# Side-chain replacements in a minibinder against a Bacteroides DUF4325 protein

The target is a DUF4325 domain-containing protein from Bacteroides.

Target sequence: MTISILSDFNESPGPRYCKQGKASGEEFYHKILNSKFADAIKSKQKLQLNLDGTDGYMSSFWDEAIGNLVFDFSSQKVNEYLEIISKEEPVWKELIFKSIIPEWEERRIKNDTPKKTSQNDHKAWFRLVNGQLEQKIWISSSVV

Starting minibinder sequence: QSDNSRYRFANRRFRRRAEELGVDLGSEKVVRHLDRAFARAGAGFVRLSRADLAPFLPAELAEFFSPDDWIVVRPAR

This is the structural model for those sequences.
Amino acid sequence: MTISILSDFNESPGPRYCKQGKASGEEFYHKILNSKFADAIKSKQKLQLNLDGTDGYMSSFWDEAIGNLVFDFSSQKVNEYLEIISKEEPVWKELIFKSIIPEWEERRIKNDTPKKTSQNDHKAWFRLVNGQLEQKIWISSSVV
Amino acid sequence: QSDNSRYRFANRRFRRRAEELGVDLGSEKVVRHLDRAFARAGAGFVRLSRADLAPFLPAELAEFFSPDDWIVVRPAR
């Protein structure tokens, strides 16, 4: 399974949150990455993200997208199923696997939930709970 | 490239914005600040916040990102 950021999402990936602008890491996670990663787990296939060809990335884009992925599925599943192709800018693979994933696993263990702005509506998304994929609107806080 | 281009800001939009503003990302001042950042990191890249950039880049460029963003800088090839 392969997602091309350029062809499947946006040529100019944007900021961390939907509130900050278009093509955010939050938008990418909820619109594309979450369901595709759940599909990869169900089918026991790796999910490849191809980062090449875009205008580049802010670190916060990947921190939000991959951070949510780690929070919903754990670093164990993310390390097992996620592959990164970033030939133009190899540092993104290093940042994701060596920094973002471990840092967010610590947050997951502490139940330090991802921040959502009060203005974001997301369809139900997948989370791995006790070895089972559950799809719902995961309410992390009542802060609005 | 200038002889001060041993580092690369890993975002094409940021580099394009610097060019529009006439900011030389390979300048001696910028390279000295990046040398210190790399020495502290001990890694093949650094993550720089807006606050990290403010001492050596114009405010208009340093504020390209929101306060919770980082830009990634790596050694040039």
């Amino acid at each position: 399974m392969t997602i091309s950021i350029l062809s499947d999402f946006n040529e100019s990936p944007g900021p961390r949150y939907c509130k900050q602008g278009k093509a955010s890491g939050e938008e990418f996670y909820h619109k594309i990455l979450n369901s595709k990663f759940a599909d990869a787990i169900k089918s026991k296939q790796k999910l490849q993200l191809n980062l090449d060809g875009t205008d580049g990335y802010m670190s916060s884009f990947w921190d939000e997208a991959i951070g949510n992925l780690v929070f919903d599925f754990s670093s164990q599943k993310v390390n097992e199923y996620l592959e990164i192709i970033s030939k133009e800018e190899p540092v993104w693979k290093e940042l994701i696997f060596k920094s973002i994933i471990p840092e967010w696993e610590e947050r997951r263990i502490k139940n330090d939930t991802p921040k959502k702005t009060s203005q974001n509506d997301h369809k139900a998304w997948f989370r791995l709970v006790n070895g089972q994929l559950e799809q719902k609107i995961w309410i992390s806080s009542s802060v609005v | 490239q200038s002889d001060n281009s041993r580092y690369r800001f890993a975002n094409r939009r940021f580099r394009r914005r610097a060019e529009e503003l006439g900011v030389d990302l390979g300048s001696e001042k910028v390279v000295r600040h990046l040398d210190r950042a790399f020495a502290r990191a001990g890694a093949g890249f650094v993550r720089l916040s807006r606050a990290d950039l403010a001492p050596f880049l114009p405010a208009e460029l340093a504020e390209f990102f929101s306060p919770d963003d980082w830009i990634v800088v790596r050694p040039a090839r």

All structures and changes in binding described here are computed predictions, and none has been measured.

## Step 1: R74Y

With R74Y, computed binding goes up sharply. In the binder's third strand, R74 lies against target E89 and V91 and forms a salt bridge with E89. Tyrosine keeps both neighbours, exchanges the salt bridge for a hydrogen bond and also reaches target P90. Nearby, binder A10 shifts from target E89 to W92. A flat ring probably covers the nonpolar proline and valine better than a flexible, charged chain does. This variant becomes the baseline.

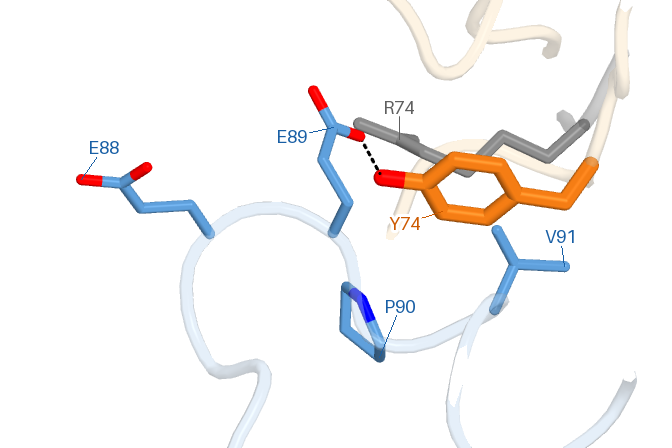
R74Y beside target E88, E89, P90 and V91, with the old side chain in gray, the new one in orange and target residues in blue. In every panel, a dashed line is a polar contact in that particular model; the description keeps to bonds found in a majority of the models.

## Step 2: R13N

R13N is far inferior by the score. From the binder's first helix, R13 hydrogen-bonds to the backbone of target P13 and G56, rests against target D55 and shares a main-chain hydrogen bond with it. Asparagine only grazes D55. It seems too short to replace arginine, which carries several hydrogen-bond donors at the end of a long chain. The baseline keeps R13.

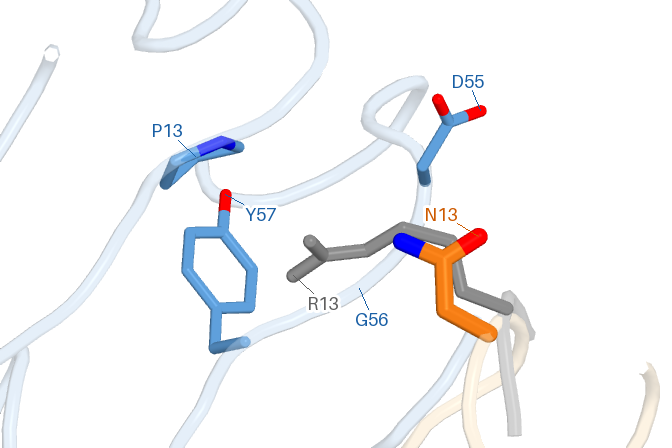
R13N with target P13, D55, G56 and Y57.

## Step 3: R12L

R12L leaves computed binding about the same. Binder R12, also in the first helix, has a main-chain hydrogen bond to target D55 and a salt bridge to target E88. Leucine simply leans on D55, while binder R13 gains a salt bridge to that residue. The E88 bridge therefore appears dispensable, or its loss is offset. The baseline is unchanged.

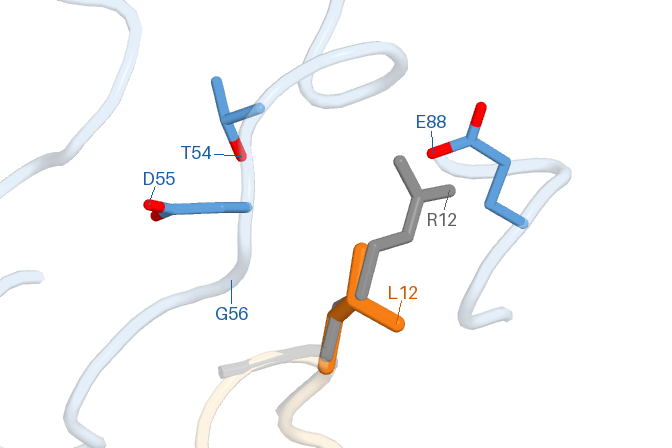
R12L with target T54, D55, G56 and E88.

## Step 4: W70E

By the score, W70E is level with the baseline. Binder W70 sits in a loop, touching target S59 and pairing with it backbone to backbone. Glutamate gives up the packing but keeps the pairing and adds another backbone-mediated hydrogen bond to S59. Such different side chains are plausibly interchangeable because the main chain does the work. The replacement is not adopted here.

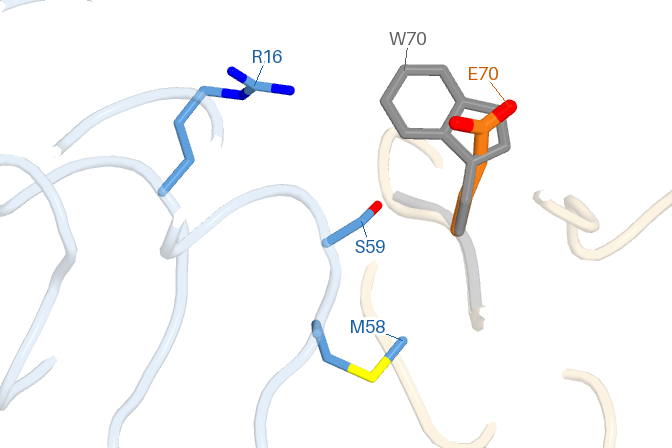
W70E with target R16, M58 and S59.

## Step 5: Y74K

Computed binding goes down steeply with Y74K. Lysine still touches target V91 and finds a salt bridge with target E94, but the tyrosine's contacts with target E89 and P90 disappear. Binder A10 also leaves target W92. Both arginine and lysine fare much worse than tyrosine here, which suggests that a ring spread over this surface is worth more than an exposed ion pair. Y74 stays.

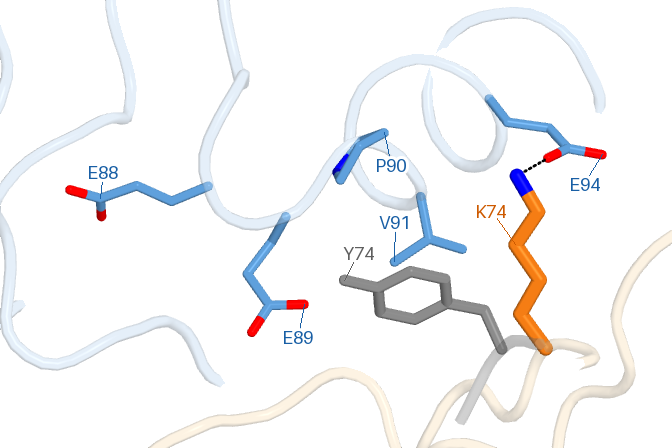
Y74K with target E88, E89, P90, V91 and E94.

## Step 6: D69S

D69S gives a design far inferior by the score. The binder's loop residue D69 fits against target M58 and S60 and hydrogen-bonds to both the backbone and the side chain of S60. Serine retains only the bond to the side chain, and no contacts change elsewhere. A small hydroxyl probably cannot engage as much of this site as a branched carboxylate can, and D69 is retained.

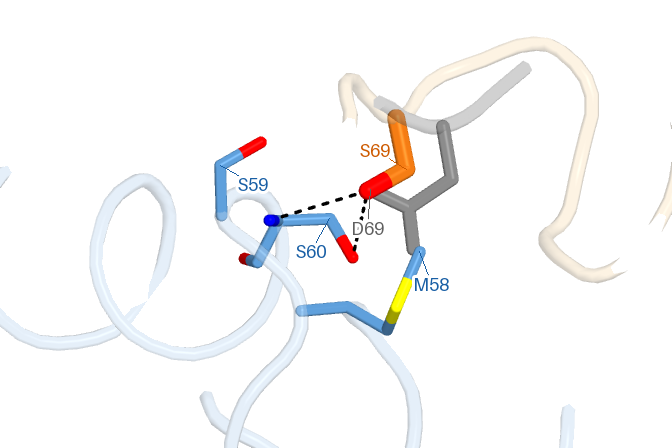
D69S with target M58, S59 and S60.

## Step 7: R15Y + R16S + D69Q

Under R15Y + R16S + D69Q, computed binding goes far down. In the baseline, binder R15 and R16 project from the first helix to form salt bridges with target E89 and D55, respectively, while binder D69 holds target S60. The variant cannot be placed reliably on the target, so its contacts are unknown. Removing these charged partners together may be too costly, but no single replacement can be blamed. None is kept.

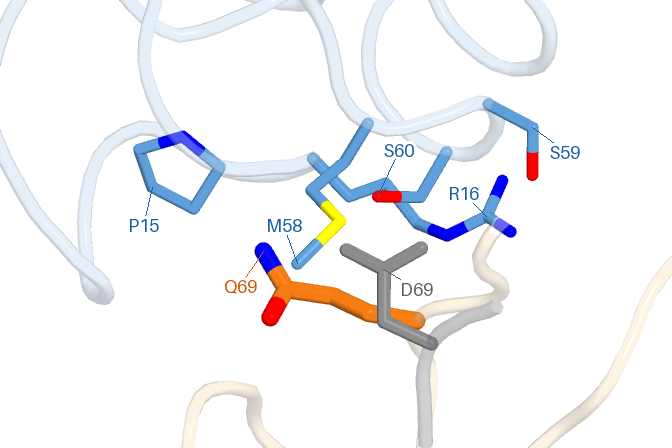
D69Q with target P15, R16, M58, S59 and S60.

## Step 8: D69A

D69A is inferior by the score, and by a wide margin. Alanine hardly reaches target M58 and S60, and its methyl group cannot make the aspartate's hydrogen bonds. Packing is also lost between binder R8 and target E89, and between binder N11 and target G56. Taken with D69S, this points to a need for both reach and hydrogen bonding at position 69. The baseline stands.

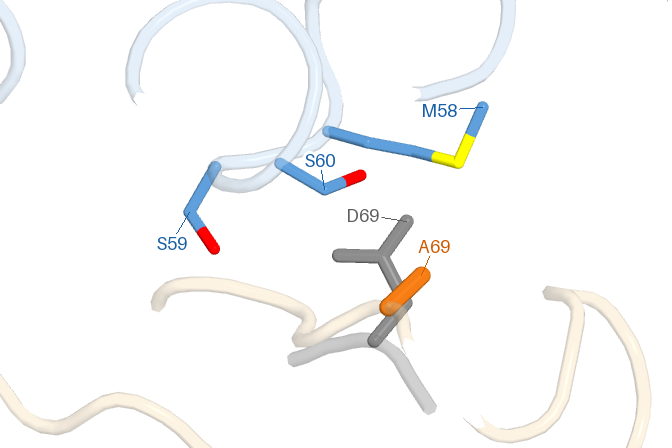
D69A with target M58, S59 and S60.

## Step 9: R16Y + F45M + D69T

R16Y + F45M + D69T sends computed binding sharply down. Binder position 16 loses its salt bridge to target D55, and the tyrosine finds no lasting partner. At loop position 45, methionine touches target V91, E94 and L95, just as phenylalanine does. Threonine at 69 preserves the hydrogen bonds to target S60 but loses contact with target M58. Keeping the S60 bonds is thus not enough to sustain this combination, although the cost cannot be divided among its members. All three are set aside.

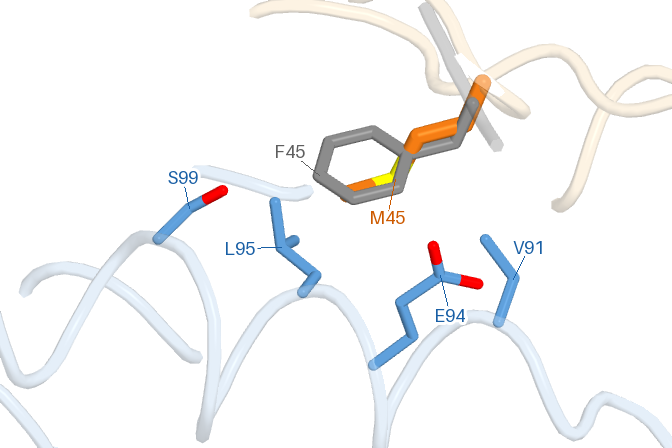
F45M with target V91, E94, L95 and S99.

## Step 10: D68N

Computed binding hardly moves with D68N. This binder loop aspartate only brushes target Q20, and asparagine has no persistent contact with the target. Unlike its neighbour D69, it seems to lie at the margin of the interface, where losing a charge matters little. D68 remains in the baseline.

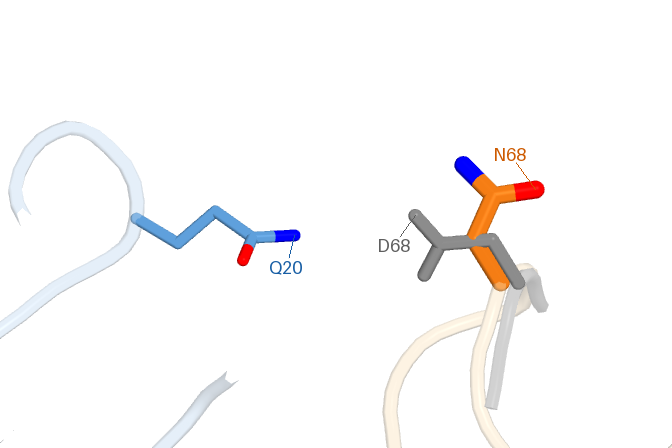
D68N with target Q20.

## Step 11: A10D

A10D is inferior by the score. Binder A10, in a loop, rests on target W92, whereas aspartate lies against target V91. Binder R8 also loses its packing and salt bridge with target E89, and new contacts from binder R12 and R13 do not make up the difference. A likely reason is that a carboxylate is poorly suited to a nonpolar spot close to the acidic E89. Alanine is kept.

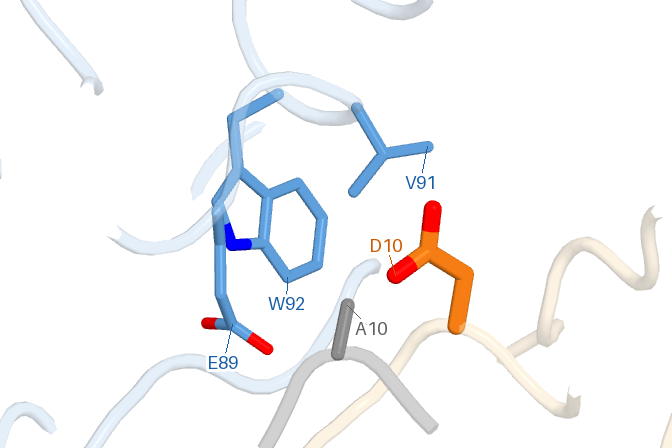
A10D with target E89, V91 and W92.

## Step 12: R12L + F45Y + W70E

The combination R12L + F45Y + W70E is superior by the score. Binder Y45 preserves the phenylalanine's packing against target V91, E94 and L95 and extends to target S99, with which it forms a hydrogen bond. Binder L12 gives up the salt bridge to target E88 but lies against target D55 and keeps the main-chain bond to it. Binder E70 holds target S59 through backbone hydrogen bonds. Elsewhere, binder R13 gains a salt bridge to D55, while binder D69 loses part of its hold on target S60.

R12L and W70E each make little difference alone, so the S99 contact is an attractive explanation. F45Y is not tested by itself, however, and the gain belongs to the set. All three enter the baseline.

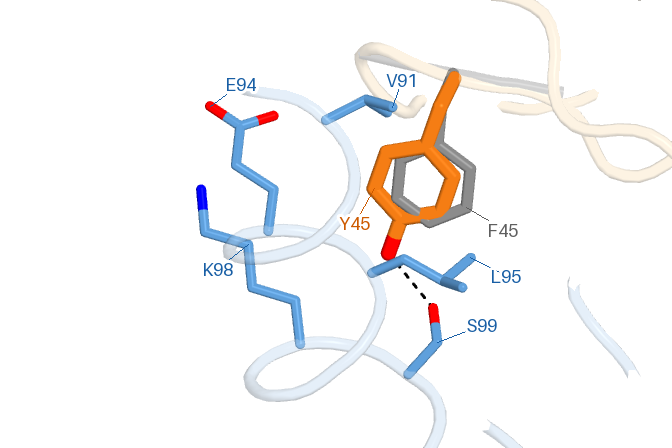
F45Y with target V91, E94, L95, K98 and S99.

## Step 13: R15H + R47Y + V72L

With R15H + R47Y + V72L, computed binding goes down heavily. Beforehand, binder R15 pairs with target E89. Binder R47, in the second strand, lies along target S59 and L95 and forms a salt bridge with target E103. Binder V72, in the third strand, nestles among target S59, V91 and W92. The variant yields no dependable model of the complex, so lost salt bridges and crowding by the larger leucine are only possible causes. The baseline is retained.

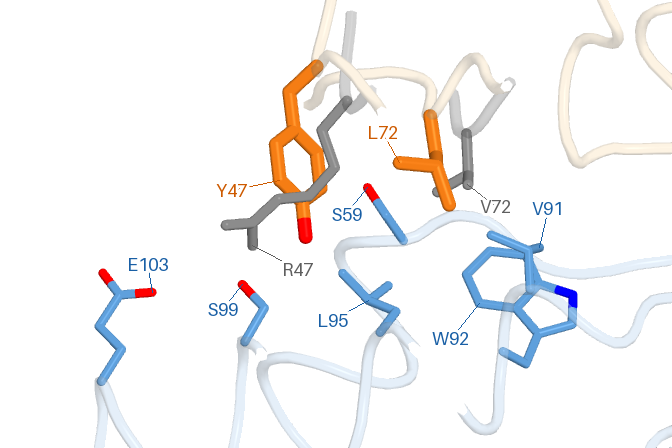
V72L and R47Y with target S59, V91, W92, L95, S99 and E103.

## Step 14: F65V

F65V takes computed binding up. Phenylalanine and valine at this binder loop position both touch target M58. The visible difference lies at binder D69, which recovers its packing against target S60 and its hydrogen bond to the S60 backbone. The smaller side chain may let the loop settle more closely while still offering methionine a nonpolar partner. V65 joins the baseline.

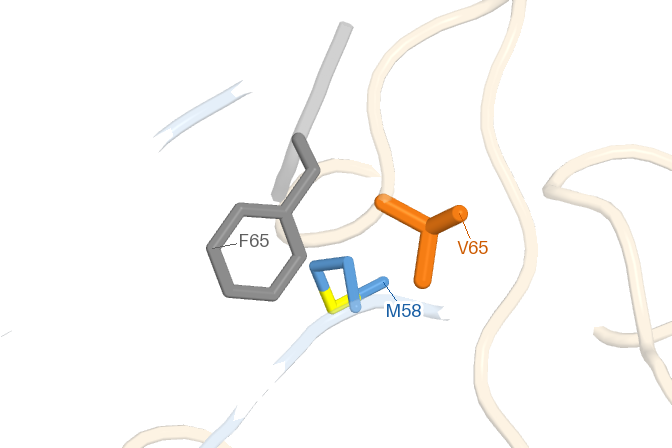
F65V with target M58.

## Step 15: Y45D + V65M + Y74I

By the score, Y45D + V65M + Y74I is greatly inferior. In the baseline, the two binder tyrosines together cover target E89, P90, V91, E94, L95 and S99, and binder V65 meets target M58. No trustworthy arrangement emerges for the variant. Removing both rings and putting a negative charge near target E94 would be expected to hurt, but the individual effects, including that of V65M, are unresolved. None is carried forward.

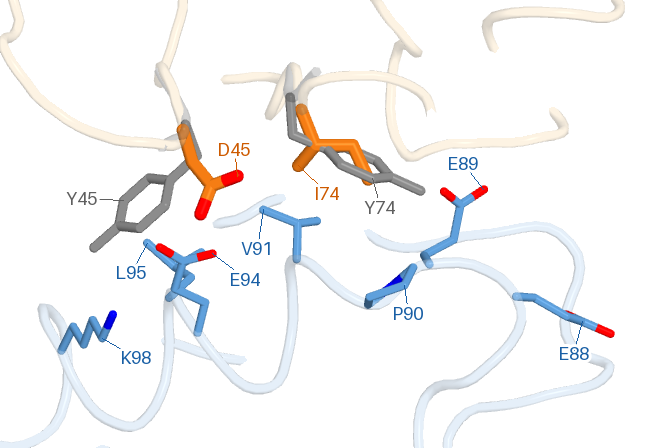
Y45D and Y74I, with the variant laid onto the baseline's pose, beside target E88, E89, P90, V91, E94, L95 and K98.

## Step 16: E70R

E70R makes no appreciable difference to computed binding. Arginine forms the same backbone hydrogen bonds with target S59 as glutamate does. Tolerance of a full charge reversal supports the view that this binder position acts through its main chain. The baseline keeps E70.

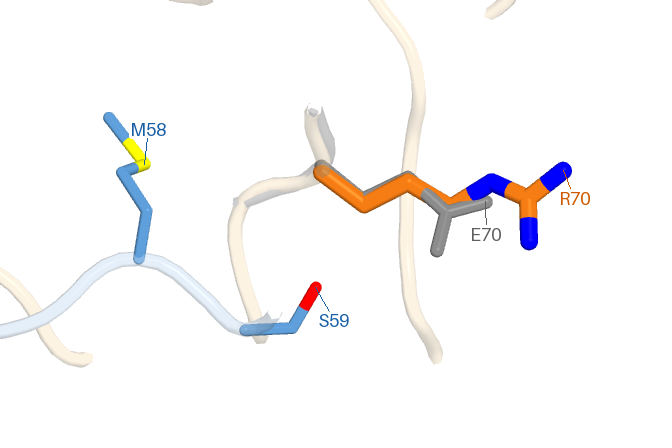
E70R with target M58 and S59.

## Step 17: D69H

Computed binding goes down with D69H. Histidine keeps the packing against target M58 and S60, still hydrogen-bonds to the S60 side chain and newly touches target P15. The bond to the S60 backbone is lost, however, and binder V65 parts from M58. The ring appears to fill the site without reproducing the aspartate's geometry or charge. D69 stays.

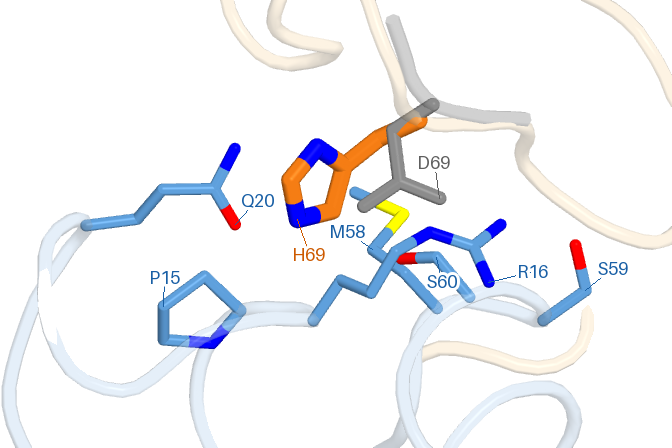
D69H with target P15, R16, Q20, M58, S59 and S60.

## Step 18: E70L

E70L is about equal to the baseline by the score. Leucine preserves the main-chain pairing with target S59 and drops the additional hydrogen bond at no evident cost. Aromatic, acidic, basic and aliphatic residues at binder position 70 all share that pairing, which probably explains their similar results. The replacement is not kept.

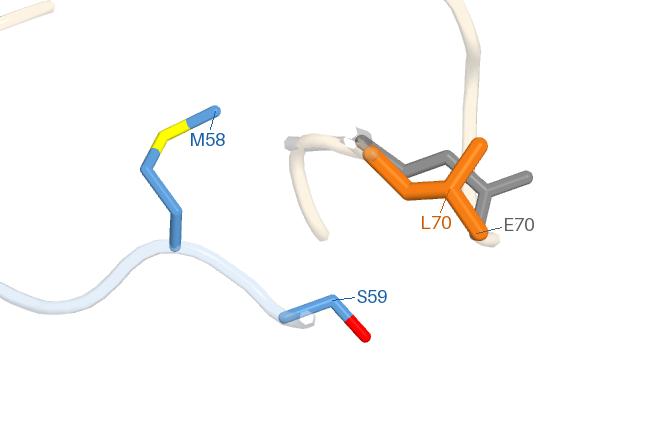
E70L with target M58 and S59.

## The resulting design

The best design carries R12L + F45Y + F65V + W70E + R74Y, and its computed binding is far above that of the start.

Final sequence: QSDNSRYRFANLRFRRRAEELGVDLGSEKVVRHLDRAFARAGAGYVRLSRADLAPFLPAELAEFVSPDDEIVVYPAR

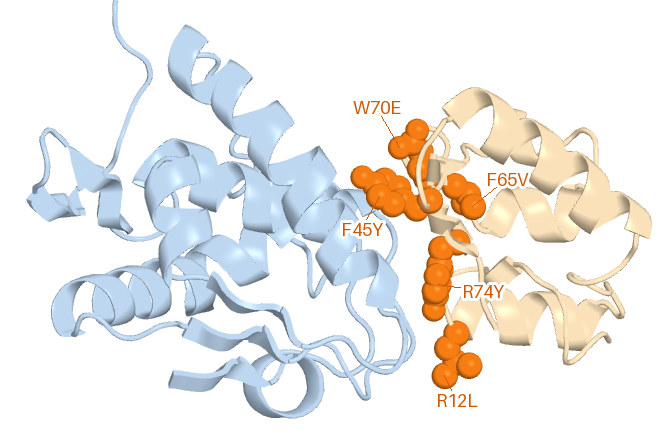
The whole final complex, with the target in pale blue, the binder in pale orange and the side chains that differ from the start as orange spheres.

## What the target wants from a binder

Along the target surface from E89 to S99, the predictions favor aromatic rings with hydrogen-bonding tips. The evidence is clearest for binder Y74, while Y45 is supported as part of a combination. Small nonpolar residues at binder positions 10 and 72 sit against target W92, though V72 is never varied alone.

Around target D55 to S60, the predictions favor precise polar contacts: a long arginine at binder position 13 to reach the target backbone, and aspartate at 69 to engage S60. Beside target M58, valine is preferred to phenylalanine at binder position 65. Binder position 70 accepts diverse side chains, 12 accepts leucine and 68 accepts asparagine.

The changes to avoid in the binder are a flexible positive residue at 74, a negative charge at 10, a shortened side chain at 13 and the loss of aspartate at 69. The arginines at binder positions 8, 15 and 47 pair with target E89 or E103 and are prudent to keep, although their separate contributions to predicted binding are not established.